# Interface edits in a minibinder designed against cobyrinic acid a,c-diamide synthase

Target, cobyrinic acid a,c-diamide synthase from Bacillota (possibly a single domain): MLDQANQLREKMRAKKLEKAEAKSNKKTRVLAVTSGKGGVGKTNFALNFGLSLVEQNKKVLIFDVDLGFANIDVLLGRMPRETIASMIEKDLSAHDIIEEGPNGLLFISGGNGFNDMFRMDDFKLQKFFQELSTLQGKVDYIILDTGAGLSYENLRYILAADDVILVTTPEPTSVTDAYSIVKMVHGKDPNVHMKLVVNQCTSIKEGQRTAENFKQAAHQFLEKEIGILGSIPSDSHIPEAVKKQQALMLAYPNSESAIAIRKMTNEFLELRMPYKLGLKGFIMKILFK

Starting binder, 63 residues: MSKKEKEEKVVKKLRKLVKKKKKFKDPKKELKKVFKEFIEEYYEDDEILDALLDEYFKVFNQL

The site was largely helical, combining the target's hydrophobic Phe123, Phe129, Leu277, Ile283, Met284, Leu287 and Phe288 with polar Asp122, Gln126, Gln130 and Lys280. The binder met it mainly through helices 2 and 3. All structures and all effects of sequence changes were inferred from computational predictions, and none was measured. Each mutant was built on and compared with the baseline, the best design up to that point.

## 1. K36F and F57E

The K36F/F57E mutant was predicted to bind far more weakly and had no reliable pose. In the baseline, binder Lys36 only grazed target Phe288, whereas Phe57 on helix 3 lay against the target's Gln126, Phe129, Gln130 and Leu287. Putting a carboxylate on that partly hydrophobic surface was the likelier problem.

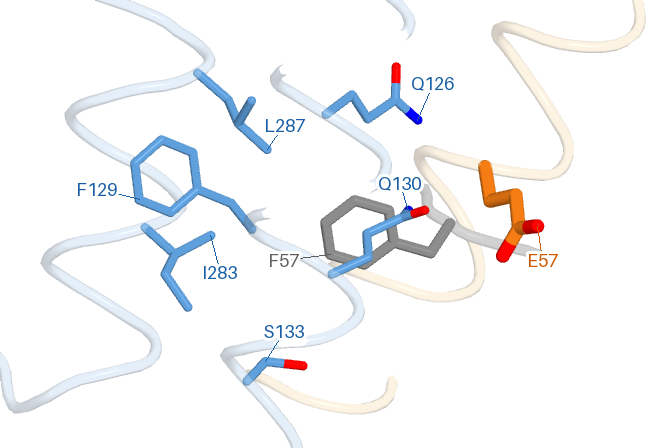
F57E near target Phe129, Gln130 and Leu287, with the old side chain gray, the new one orange and target residues blue. Dashes in these pictures mark polar contacts in a single prediction; the text goes by what most predictions agree on, which may be fewer bonds.

## 2. L52K and L53Q

With L52K and L53Q in helix 3, predicted binding was much weaker, and the binder could not be placed with confidence. Binder Leu52 had been marginal to target Met284, but Leu53 had covered Lys280, Ile283 and Met284. Polar replacements probably suited this mostly nonpolar patch poorly.

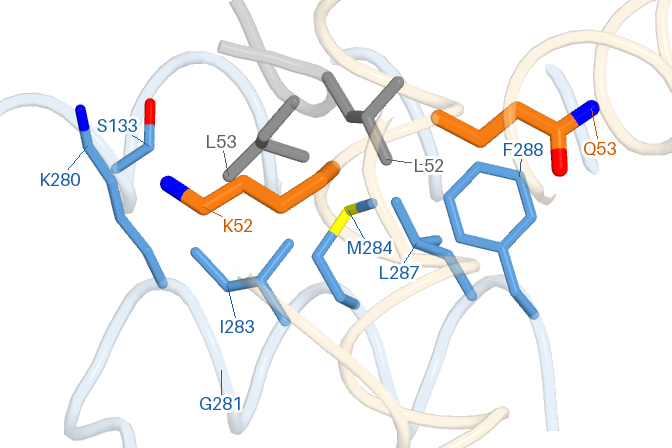
L53Q and L52K, overlaid on the baseline pose, near target Lys280, Ile283 and Met284.

## 3. K28T and F35R

Combining K28T and F35R in helix 2 was computed to be highly unfavorable, leaving the pose uncertain. Binder Lys28 had scarcely reached target Phe123, while Phe35 had rested on Phe288. Trading that aromatic pairing for a charged side chain plausibly cost the most.

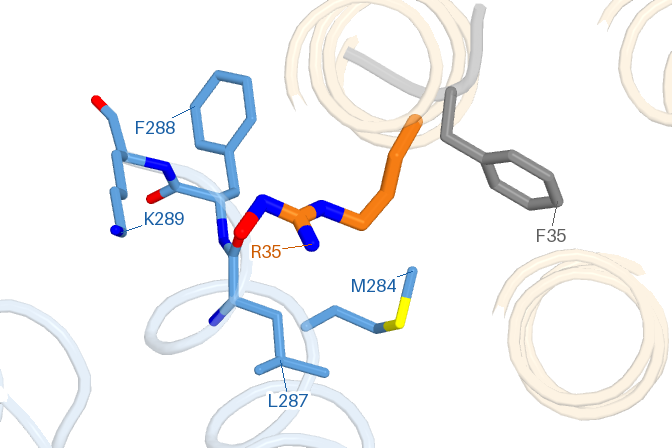
F35R near target Met284, Leu287 and Phe288.

## 4. K28M and F57I

K28M with F57I gave a far poorer predicted binder, again without a dependable pose. Binder position 28 had made little contact, so suspicion fell on position 57. Isoleucine remained hydrophobic, but may have been too short to span target Phe129, Gln130 and Leu287 as phenylalanine had.

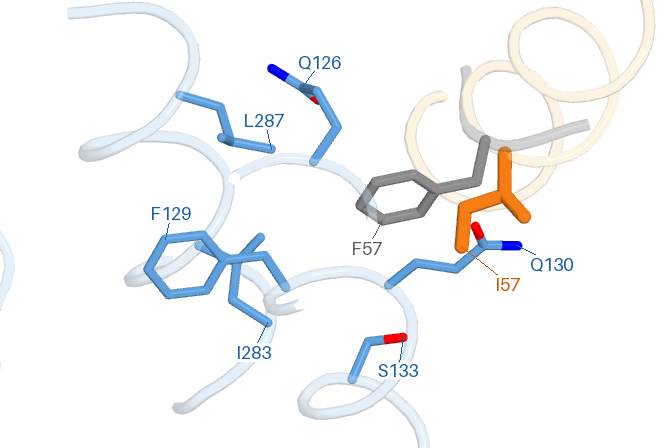
F57I, overlaid on the baseline pose, near target Phe129, Gln130 and Leu287.

## 5. K28L and E47D

The K28L/E47D mutant was predicted to bind more tightly and became the baseline. Where binder Lys28 had brushed target Phe123, leucine packed against Asp122, Phe123 and Gln126, consistent with a nonpolar side chain suiting that aromatic neighbor. In helix 3, Glu47 had lacked a stable partner, whereas Asp47 touched target Lys16 and Lys19. Binder Asp46 also gained contact with target Leu277. Either edit could have contributed.

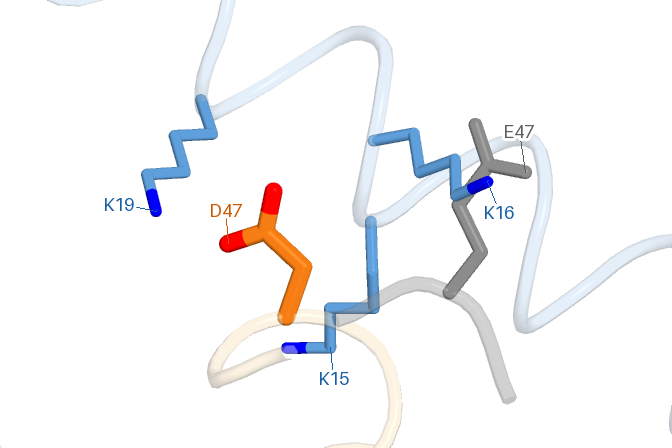
E47D near target Lys15, Lys16 and Lys19, with the old binder overlaid on the new pose.

## 6. E7V and D50E

Predicted binding was much stronger with E7V and D50E, and both were carried forward. Binder Asp50 had simply leaned on target Lys280. Glutamate, one methylene longer, kept that contact and formed salt bridges with both Lys27 and Lys280. In helix 1, Val7 gave up the faint contacts of Glu7 with target Leu8 and Arg9. The longer acid offered a plausible explanation, although the pose also shifted and neither edit was tested alone.

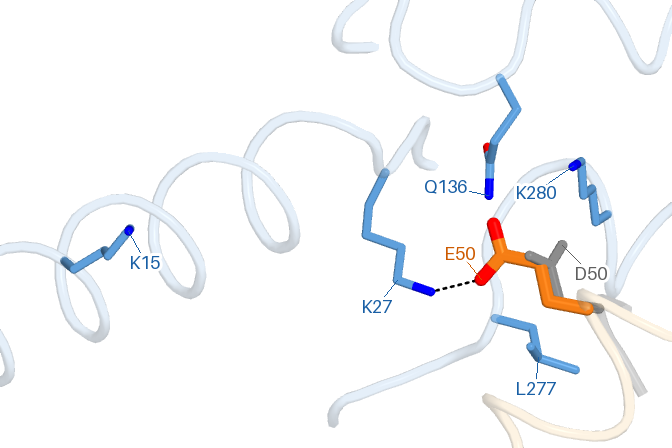
D50E near target Lys27, Gln136, Leu277 and Lys280.

## 7. K20A and L52G

K20A with L52G was computed to be favorable, making this mutant the new baseline. Neither binder position, in helices 1 and 3 respectively, contacted the target consistently before or after. Elsewhere, binder Phe35 gained target Met284 and Lys36 gained Phe288, while Glu50 lost its salt bridge to Lys280 and Leu53 lost Ile283. These mixed changes did not explain the gain.

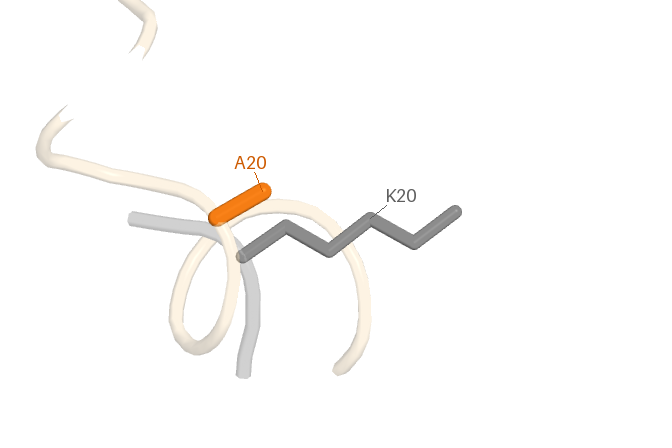
K20A, with no target residue near enough to be drawn.

## 8. F35W and K36R

The F35W/K36R mutant was expected to be a much weaker binder and was discarded. Binder Trp35 retained target Phe288 but lost Met284, and Arg36 only skimmed the Phe288 ring on which lysine had packed. Both edits preserved chemical class while adding bulk, suggesting that this part of helix 2 needed a close fit.

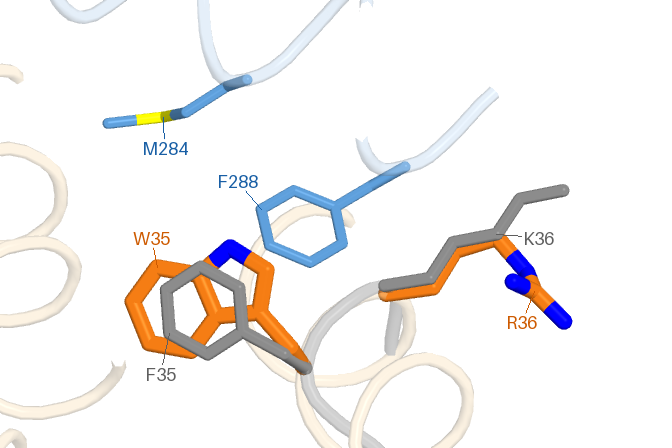
F35W and K36R near target Met284 and Phe288.

## 9. L49F and D54S

L49F and D54S in helix 3 made predicted binding far weaker. Binder Phe49 touched target Lys280 and Met284 instead of Leu277 and Met284, and Ser54 lost the salt bridge from Asp54 to Lys280. Binder Phe35, Lys36 and Asp46 each lost a packing contact too, although Asp46 gained a salt bridge to target Lys27. Altered shape, lost charge or both could have been responsible.

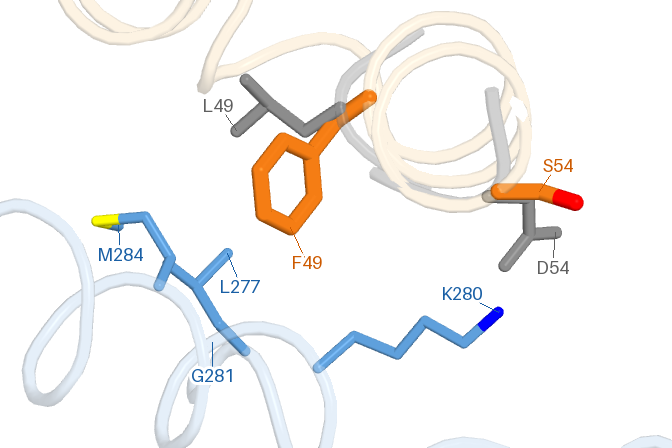
L49F and D54S near target Leu277, Lys280 and Met284.

## 10. K32R and F57T

The mutant carrying K32R and F57T was a much poorer predicted binder. In helix 2, Arg32 kept lysine's hydrogen bond to the target Leu287 backbone and its Phe288 contact, but lost the Asp122 salt bridge. Binder Phe57 had by now covered target Phe129, Gln130, Ile283 and Leu287, and threonine reached only Gln130. New contacts from binder Glu50 and Phe60 apparently could not offset these losses.

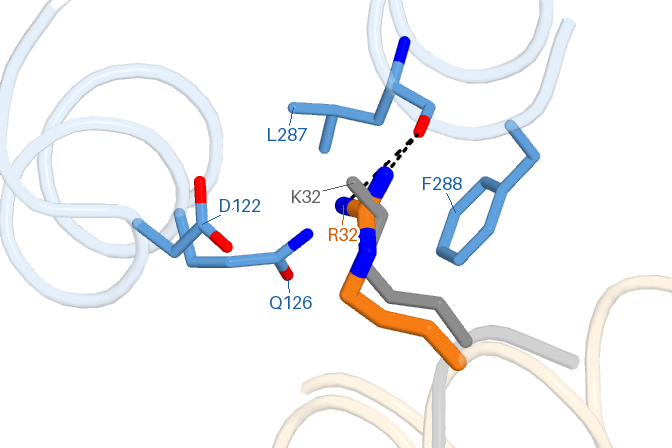
K32R near target Asp122, Leu287 and Phe288.

## 11. L49I and D54Y

Pairing L49I with D54Y was computed to be strongly unfavorable, and no trustworthy pose emerged. Binder Leu49 had fitted against target Leu277 and Met284, where beta-branched isoleucine might sit differently. Tyrosine also removed the charge that had paired Asp54 with target Lys280. As in mutant 9, the two positions could not be separated.

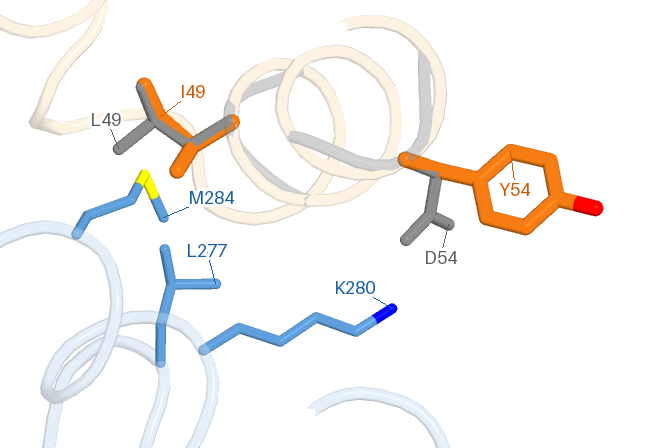
L49I and D54Y, overlaid on the baseline pose, near target Leu277, Lys280 and Met284.

## 12. L28T and K32E

The L28T/K32E mutant was predicted to bind more weakly. The smaller Thr28 kept target Asp122 but lost Phe123 and Gln126. Binder Glu32 retained Phe288 and hydrogen-bonded to Gln126, but it lost the Leu287 backbone bond and placed a like charge beside Asp122. Binder Lys29 took over the salt bridge, while Asp26 brought another negative charge close. Reduced packing and repulsion probably both mattered.

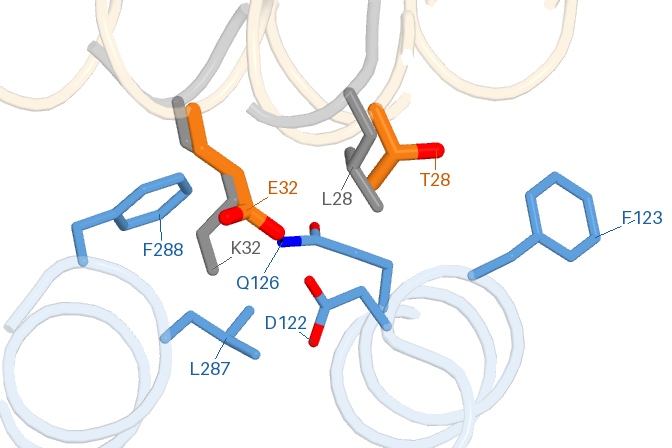
K32E and L28T near target Asp122, Phe123 and Gln126.

## 13. E50D and F57V

With E50D and F57V, the design was expected to be a far weaker binder. Binder Asp50 formed a salt bridge to target Lys280 but lost glutamate's Lys27 salt bridge, Gln136 hydrogen bond and Leu277 contact. Val57 touched only Gln130, and binder Phe35 lost target Met284. Both shorter side chains appeared to lack the necessary reach.

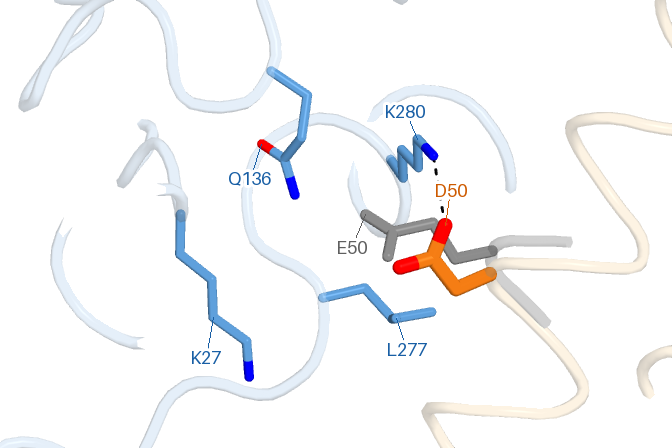
E50D near target Lys27, Gln136, Leu277 and Lys280.

## 14. K32G and D46N

Predicted binding was weaker for K32G with D46N. Binder Gly32 lost the links to target Asp122 and the Leu287 backbone, and hardly touched Phe288. In helix 3, Asn46 met target Leu277 as aspartate had, pointing to position 32 as the likelier cause. The decline was smaller than in mutant 10, hinting that F57T had weighed heavily there.

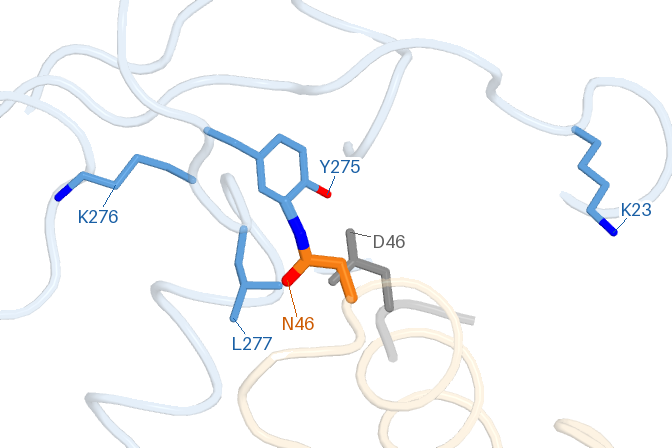
D46N near target Lys23, Tyr275, Lys276 and Leu277.

## 15. K36I and F57Y

The K36I/F57Y mutant was predicted to bind much more weakly. Binder Ile36 preserved the contact with target Phe288. Tyr57 kept Gln130 and hydrogen-bonded to Gln126, but lost Phe129, Ile283 and Leu287, and binder Lys32 lost its bond to the Leu287 backbone. The added hydroxyl may have drawn the ring away from the hydrophobic patch.

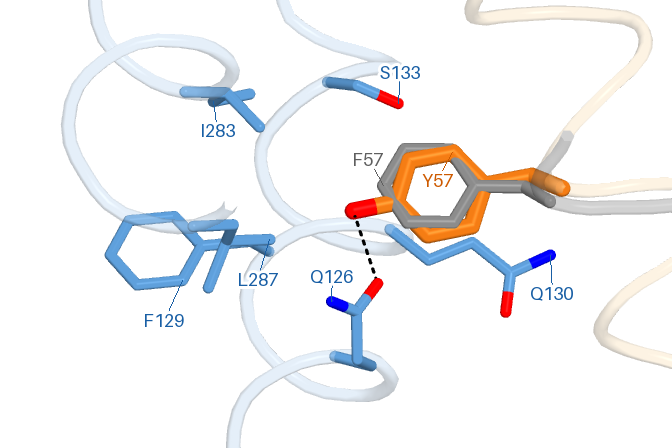
F57Y near target Gln126, Phe129, Ile283 and Leu287.

## Best design and interface requirements

Mutant 7 was the best overall, carrying E7V, K20A, K28L, E47D, D50E and L52G. It had a confidently modelled interface and was predicted to bind far more tightly than the starting design.

Final binder: MSKKEKVEKVVKKLRKLVKAKKKFKDPLKELKKVFKEFIEEYYEDDDILEAGLDEYFKVFNQL

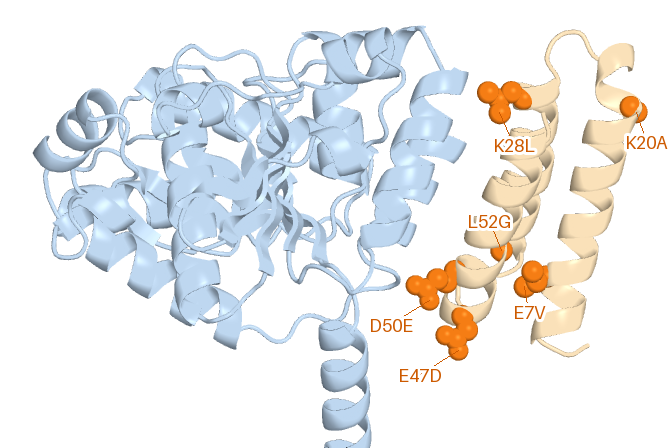
The final complex, with the target pale blue, the binder pale orange and side chains that differ from the start as orange spheres.

Because edits always came in pairs, preferences at single positions remained inferences. The predictions favored a hydrophobic center with closely fitting side chains: binder Phe57 against target Phe129, Ile283 and Leu287, Phe35 against Met284 and Phe288, Leu49 and Leu53 around Met284, and Leu28 beside Phe123. Binder Ile39, Tyr56, Phe60 and Asn61 also contacted the target but were never varied.

Around this center, the predictions favored complementary charges of suitable length: binder Lys32 for target Asp122 and the Leu287 backbone, Glu50 for Lys27 and Gln136, and Asp54 for Lys280. They argued against polar residues at binder positions 35 and 53, extra bulk at 35 and 49, an acid at 32, and loss of the acid at 54. The most consistent warning concerned Phe57, since every mutant that replaced it, whether with a charged, polar, aliphatic or other aromatic residue, was a far poorer predicted binder.